User: Which surface of the target does this minibinder cover? The target is a LytR C-terminal domain-containing protein from Rhodococcus.

Target: STSSLTGLAPASAAPVRVFNNSEVAGLAAQTASLLEDDGFTISETGNYSDGLIATTSVFYGTGRGEQETAEAVAAALGVTAQPRFAGIADSSPGVIVIVTSQ

Starting binder: MKELIRKAPPFIVVLDGKAYTLKDLYEERDLEVIRRAINILRRRIPKMKKPKLRRNAEAFLKIAELIFEEVKAEAQ

Predicted starting complex, target first:
């Protein structure tokens, strides 16, 4: 692992996908920019419209590095990382961040 | 109740990383979970601007409230 304090991302970090589940325009893009500043690779931004996510949440699947990356992302955002729930389990590889305005 | 749940538009509420459909709320019968789902929906629905999202959320809330009352009555 790297000793860089400005980069919370592990050296072998999985890509991160960020989705907005709020009425705040651009929240996913803003979050993605902050995570890029911390050294994470953002592979996708978009909207989550299939339900309501109560709090900003970080989800990992079973791919290499996903849990470690999700834990680092969650730390950067001040939240916890959790396994993917069934509705997103088959989604593309990478850490999934769903941001909400609470 | 089962007919209402079956006919409802698809929608989920995620609490503490766990996704709940109406079927999940009905079958699991956990008043605290149902209450939390209702509370967050009541707070967020007035802010929703996309009509389909809002309608689906409102349908979920209405049925969740009915599930809550049924489960509450059984616990008494």
């Amino acid at each position: 692992s790297t000793s860089s304090l400005t980069g919370l991302a592990p050296a072998s970090a999985a890509p991160v996908r960020v989705f907005n589940n709020s009425e705040v325009a651009g929240l996913a893009a803003q979050t993605a920019s902050l995570l890029e500043d911390d050294g994470f690779t953002i592979s996708e931004t978009g909207n989550y419209s299939d339900g309501l996510i109560a709090t900003t949440s970080v989800f990992y699947g079973t791919g290499r590095g996903e849990q470690e990356t999700a834990e680092a992302v969650a730390a950067a955002l001040g939240v916890t990382a959790q396994p993917r729930f069934a509705g997103i389990a088959d989604s593309s590889p990478g850490v999934i961040v769903i941001v909400t305005s609470q | 109740m089962k007919e209402l749940i079956r006919k409802a538009p698809p929608f989920i509420v995620v609490l503490d990383g766990k996704a709940y459909t109406l079927k999940d709320l009905y079958e699991e019968r956990d008043l605290e979970v149902i209450r939390r789902a209702i509370n967050i929906l009541r707070r967020r629905i007035p802010k929703m601007k996309k009509p389909k999202l809002r309608r689906n959320a409102e349908a979920f809330l209405k049925i969740a409230e009915l599930i809550f009352e049924e489960v509450k009555a059984e616990a008494q």

Reply: It covers an exposed strand edge and the neighboring loops. The binder's first strand pairs with the backbone of target Asp50, Leu52 and Ala54, while its third helix lies over target Leu52. Every structure and effect described here is computed, with nothing measured.

User: The first step swaps two binder residues, K2R+I12V. Is that a predicted gain, loss or wash?

Reply: A gain, so this becomes the parent sequence, the best so far and the base for further swaps. Binder Val12, one carbon smaller than isoleucine, keeps the backbone hydrogen bonds to target Asp50 and Leu52 and still touches Phe85. Binder Phe11 gains contact with target Asp50. Position 2 has no stable contact either way, so valine is the likelier cause, though it isn't isolated.

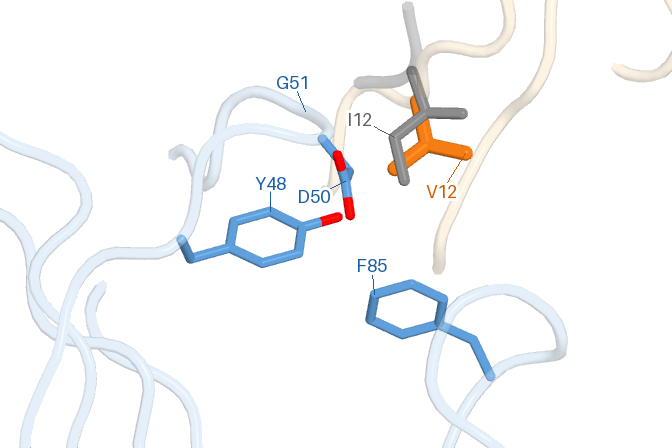
I12V beside target Tyr48, Asp50, Gly51 and Phe85, with the old side chain gray, the new one orange and target residues blue. In every panel, a dashed line is a polar contact in that particular model; the text goes by what most predictions agree on, which may be fewer bonds.

User: Does I40L show enhanced predicted affinity over the parent sequence?

Reply: Yes, enhanced in the prediction, and the swap is kept. On the binder's third helix, Ile40 rests against target Leu52 alone in the parent, whereas Leu40 reaches Ala54 too. Leucine branches farther from the backbone, which probably fits this nonpolar patch better.

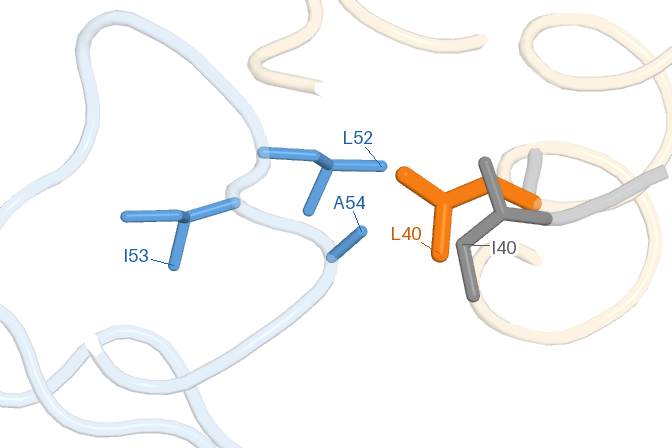
I40L beside target Leu52, Ile53 and Ala54.

User: Say whether K18R+L53A is expected to hurt or help binding.

Reply: It is expected to help, and both swaps carry forward. Binder position 18, on the second strand, makes no lasting contact before or after. On the fourth helix, Ala53 only grazes target Ser49, where leucine packed. Binder Arg44 also recovers hydrogen bonds to target Asn21 seen in the starting design. Less bulk may let the binder settle, but neither swap can be credited alone.

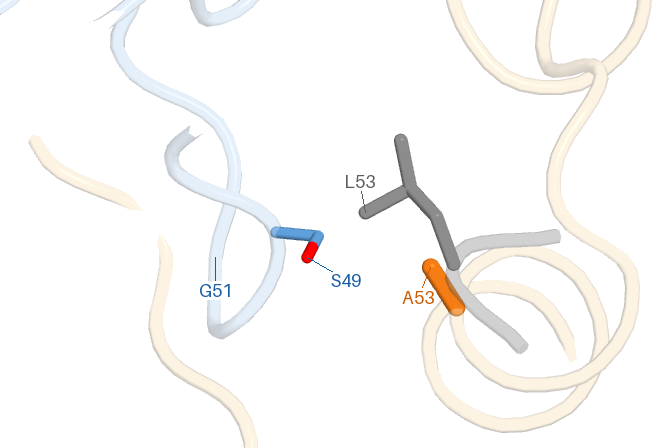
L53A beside target Ser49 and Gly51.

User: Is F11D+A19P predicted to bind worse than the parent sequence?

Reply: Yes, far worse, so the parent stays. The binder's loop residue Phe11 covers target Asp50, Gly51 and Leu52, while Asp11 only brushes Asp50, a like charge. Binder Met48 loses target Leu52 as well. Pro19 still meets target Phe85, but proline lacks a backbone NH and may disturb the second strand.

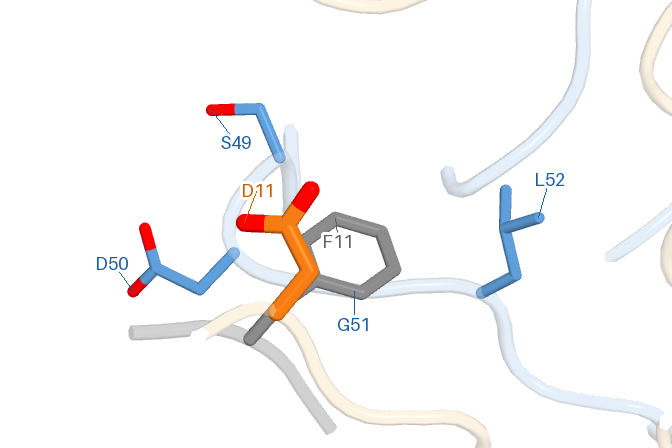
F11D beside target Ser49, Asp50, Gly51 and Leu52.

User: Does F11Y+R44L leave the modelled affinity intact?

Reply: No, modelled affinity drops sharply. Binder Tyr11 keeps the ring contacts and adds a hydrogen bond to the backbone of target Gly51. Leu44 touches target Leu52 and Gln102, but forfeits arginine's hydrogen bonds to Asn21, Ile53 and Thr100. Losing that network plausibly outweighs the new bond.

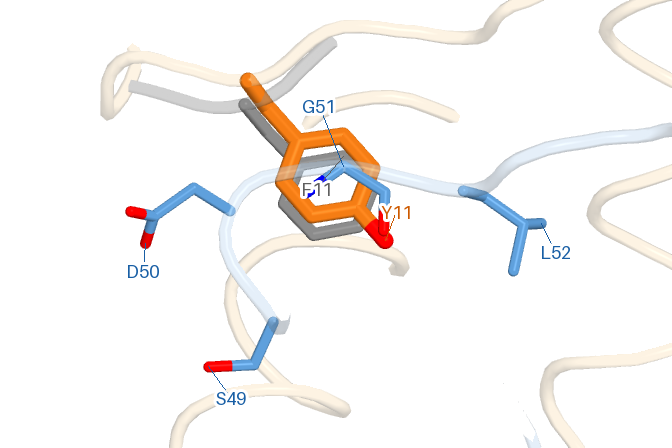
F11Y beside target Ser49, Asp50, Gly51 and Leu52.

User: Quick check on R44S: predicted gain, loss or wash?

Reply: A large loss. Binder Ser44 still touches target Leu52, but the bonds to the backbones of Asn21 and Ile53 and the side chains of Asn21 and Thr100 disappear. This single swap shows that Arg44 matters, probably because its long side chain donates several hydrogen bonds at once.

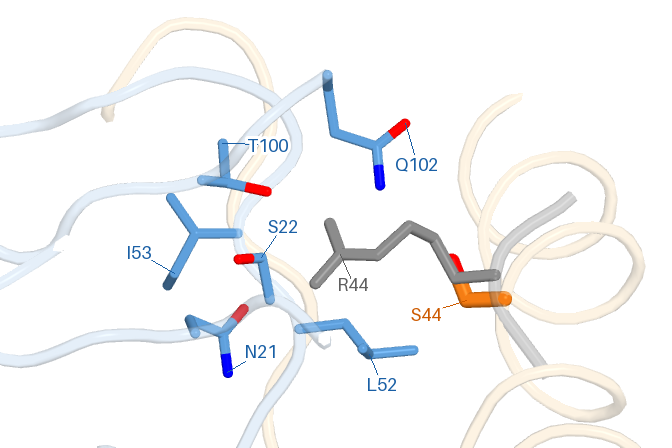
R44S beside target Asn21, Leu52, Ile53 and Thr100.

User: Does F11S+G17Y improve on the parent sequence's computed affinity?

Reply: No, computed affinity is greatly diminished. In a binder loop, Tyr17 lies against target Ser57, Phe59 and Gln82, which glycine hardly reaches, and hydrogen-bonds to Thr80. But Ser11 gives up nearly all of Phe11's contact, and binder Leu41 and Met48 come off target Leu52. Either the new contacts cannot compensate or the loop needs glycine's flexibility.

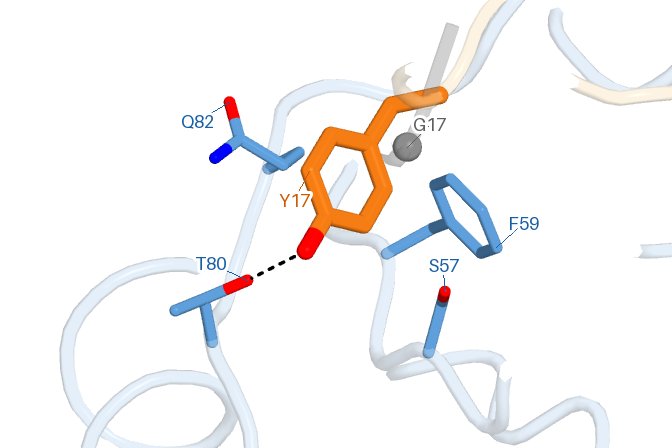
G17Y beside target Ser57, Phe59, Thr80 and Gln82.

User: Does V14K+L41I hurt or help predicted binding?

Reply: It hurts badly in the prediction. Binder Lys14 keeps the strand pairing and bonds to target Gln82, but trades contact with Phe85 for Phe59. Ile41 touches target Leu52 as leucine does. A charge in valine's nonpolar site may be costly, though the two swaps aren't separated.

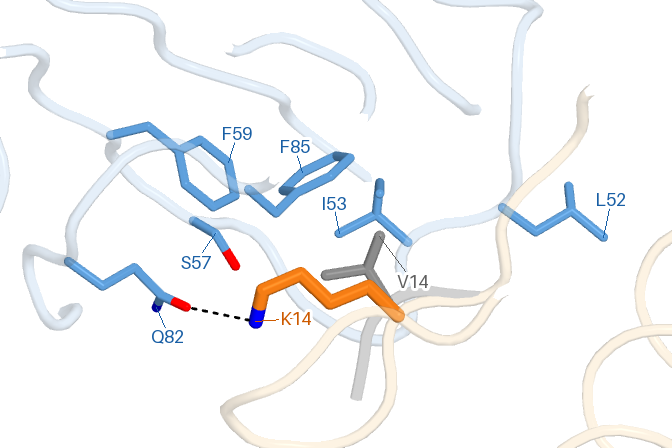
V14K beside target Ile53, Phe59, Gln82 and Phe85.

User: Is L15V+L40F expected to be a worse binder than the parent sequence?

Reply: Yes, much worse. Binder position 15 skims target Ala54 either way. Phe40 adds contact with target Ile53, but binder Val14 loses target Phe85, Leu41 loses target Leu52, and Arg44 loses a bond to target Asn21. The ring may be pushing its neighbors out of place.

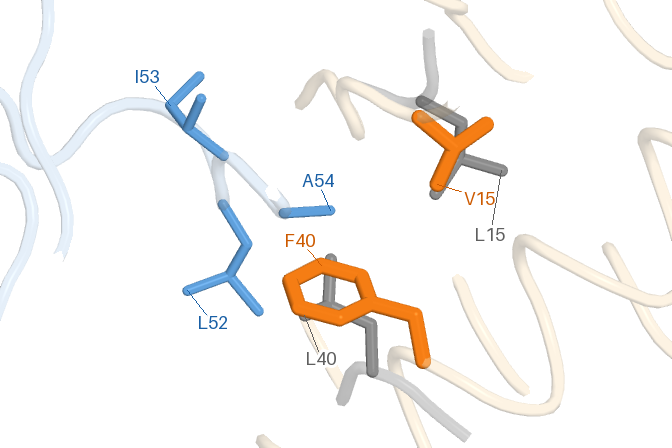
L15V+L40F beside target Leu52, Ile53 and Ala54.

User: Is predicted affinity preserved with L40A+A53L?

Reply: No, it is predicted to fall steeply. Binder Ala40 scarcely reaches target Leu52 and Ala54, probably leaving a gap, and Val12 loses its backbone bond to target Asp50. Binder Leu53 restores contact with target Ser49, but undoes part of an earlier gainful step and may share the blame.

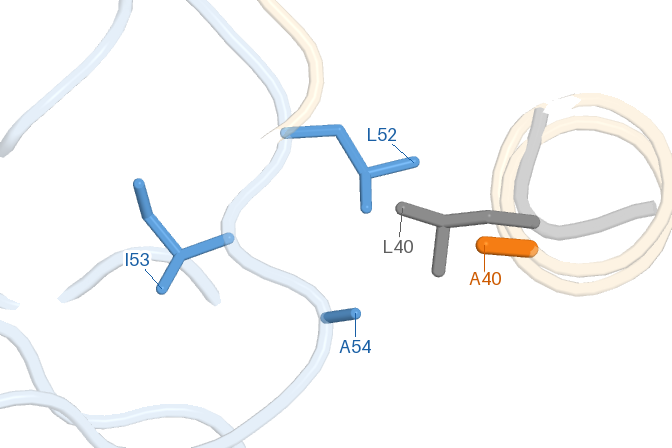
L40A beside target Leu52, Ile53 and Ala54.

User: What is the prediction for K50S: gain, loss or wash?

Reply: A wash, so the parent sequence keeps Lys50. Neither side chain in this binder loop makes a stable target contact, which fits the lack of effect.

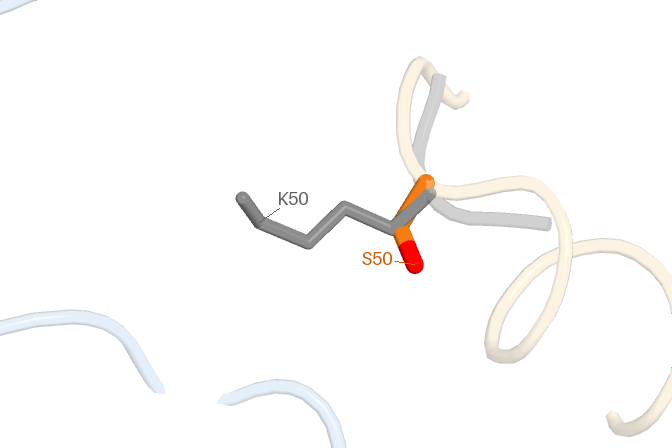
K50S, with no target residue near enough to draw.

User: Does V14N+R44E enhance modelled affinity over the parent sequence?

Reply: No, modelled affinity is far lower. The binder has no reliable predicted placement, so contacts cannot explain the result. Chemically, the swaps make a nonpolar strand position polar and replace arginine's hydrogen-bond donors with an acid, and either could be damaging.

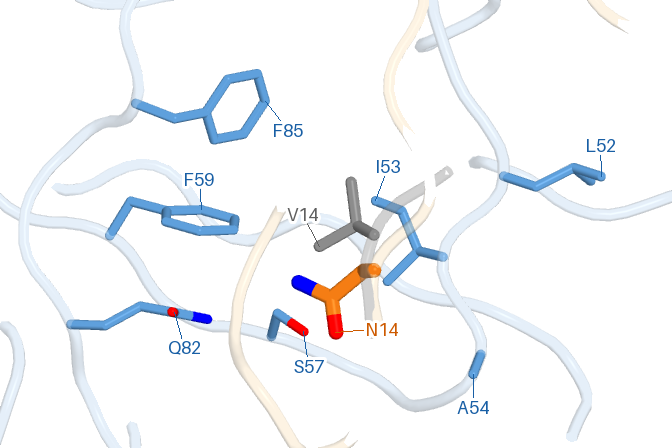
V14N beside target Leu52, Ile53, Ala54 and Phe85.

User: Say whether G17Y+A19L hurts or helps computed binding.

Reply: It hurts computed binding greatly. Binder Tyr17 meets target Ser57 and Gln82, and Leu19 keeps alanine's contact with target Phe85, so the contacts offer no clear cause. Both swaps enlarge small residues, which might strain the turn or crowd the second strand.

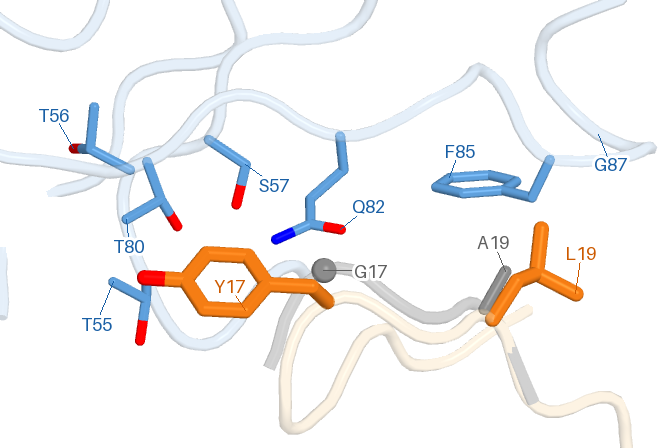
G17Y+A19L beside target Ser57, Thr80, Gln82 and Phe85.

User: Is V13L+L40I modelled as binding worse than the parent sequence?

Reply: Yes, far worse. On the binder's first strand, Leu13 presses on target Leu52, which valine only grazes. Ile40 loses that same residue and hardly reaches target Ala54, in line with the earlier preference for leucine here.

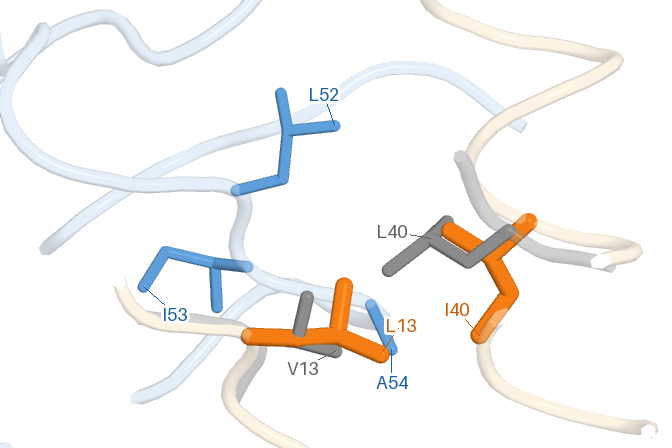
V13L+L40I beside target Leu52, Ile53 and Ala54.

User: Does F11Y+L41V leave expected affinity intact?

Reply: No, expected affinity drops. Binder Tyr11 still covers target Asp50, Gly51 and Leu52, and Val41 still touches target Leu52, so the contacts don't explain it. The added hydroxyl or valine's poorer fit to a helix could be responsible.

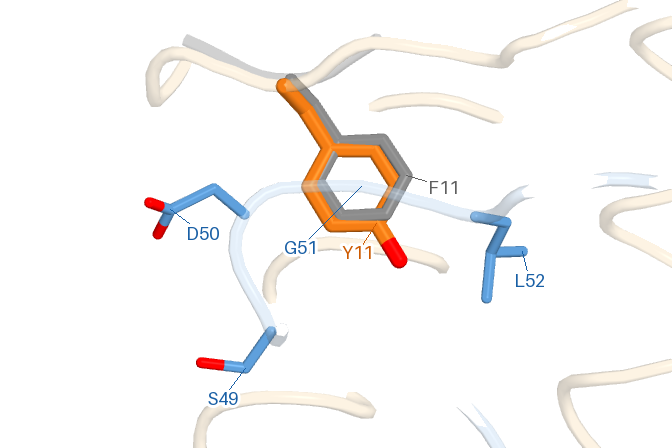
F11Y beside target Ser49, Asp50, Gly51 and Leu52.

User: And V13L alone: predicted gain, loss or wash?

Reply: A loss. Binder Leu13 gains contact with target Leu52 while binder Leu40 and Leu41 both lose it, suggesting competition for space. The decline is smaller than with V13L+L40I, so Ile40 appears to add its own cost there.

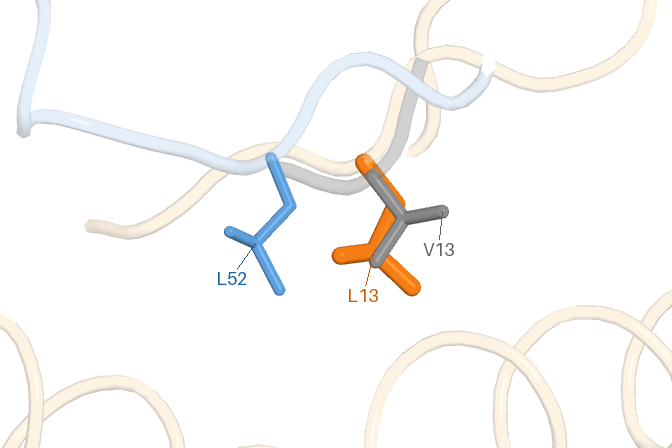
V13L beside target Leu52.

User: Does A19S+R44Q show higher predicted affinity than the parent sequence?

Reply: No, it is predicted to be much lower. Binder Ser19 stays against target Phe85 and Gln44 against target Leu52, but all of arginine's hydrogen bonds to the target vanish. As with serine at 44, polarity alone seems no substitute for arginine's reach and charge.

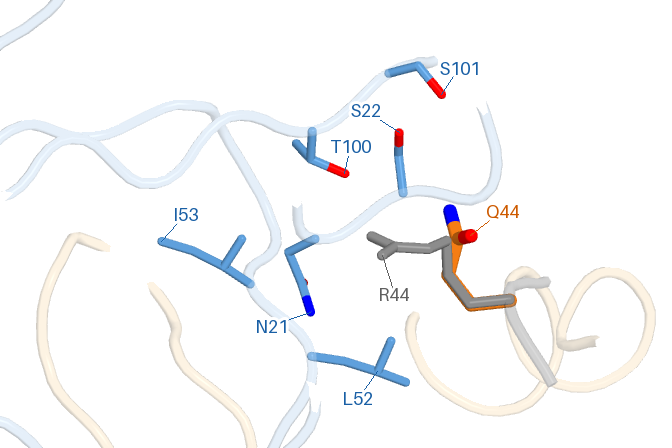
R44Q beside target Asn21, Leu52, Ile53 and Thr100.

User: Is A19V+L40I expected to hurt or help binding?

Reply: It is expected to hurt severely. Binder Val19 retains target Phe85, while Ile40 keeps target Ala54 but again loses Leu52. That loss probably contributes, and the extra bulk at 19 may too.

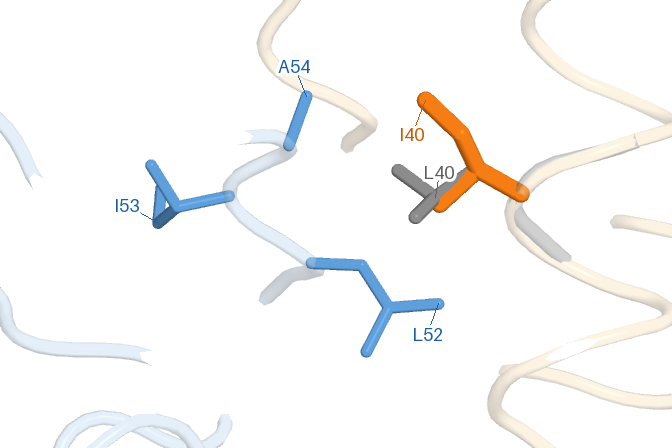
L40I beside target Leu52, Ile53 and Ala54.

User: Which design comes out best overall?

Reply: The one carrying K2R+I12V+K18R+I40L+L53A. It is predicted to bind far better than the start, with a confidently modelled interface.

Final binder: MRELIRKAPPFVVVLDGRAYTLKDLYEERDLEVIRRAINLLRRRIPKMKKPKARRNAEAFLKIAELIFEEVKAEAQ

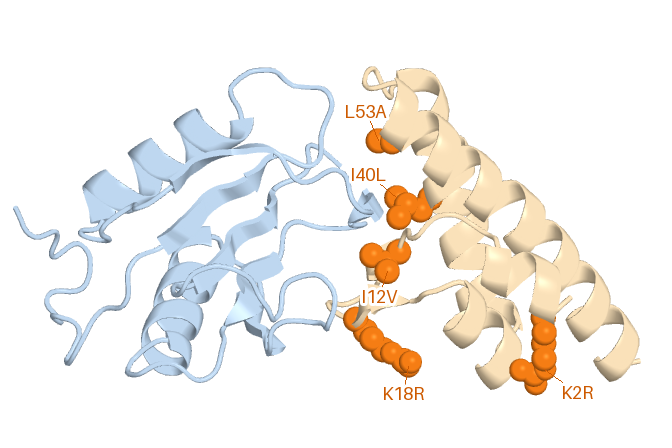
The final complex, with the target pale blue, the binder pale orange and side chains that differ from the start as orange spheres.

User: What does this target want from a binder?

Reply: The predictions favor a strand that pairs with the backbone of target Asp50, Leu52 and Ala54, here through binder Val12 and Val14, with nonpolar Val14 also resting on target Ile53 and Phe85. They favor a hydrophobic collar around target Leu52, made by binder Phe11, Leu40, Leu41 and Met48. Single swaps give the clearest support to leucine over isoleucine at 40, valine over leucine at 13, and arginine at 44, which bonds to target Asn21, Ile53 and Thr100.

Paired swaps suggest, less firmly, keeping phenylalanine at 11, glycine at 17 and alanine at 19. The predictions argue against replacing Arg44, putting small polar residues at 11 or polar ones at 14, and making 40 much larger or smaller. They also warn against bulk that gains one contact while displacing the residues already around target Leu52.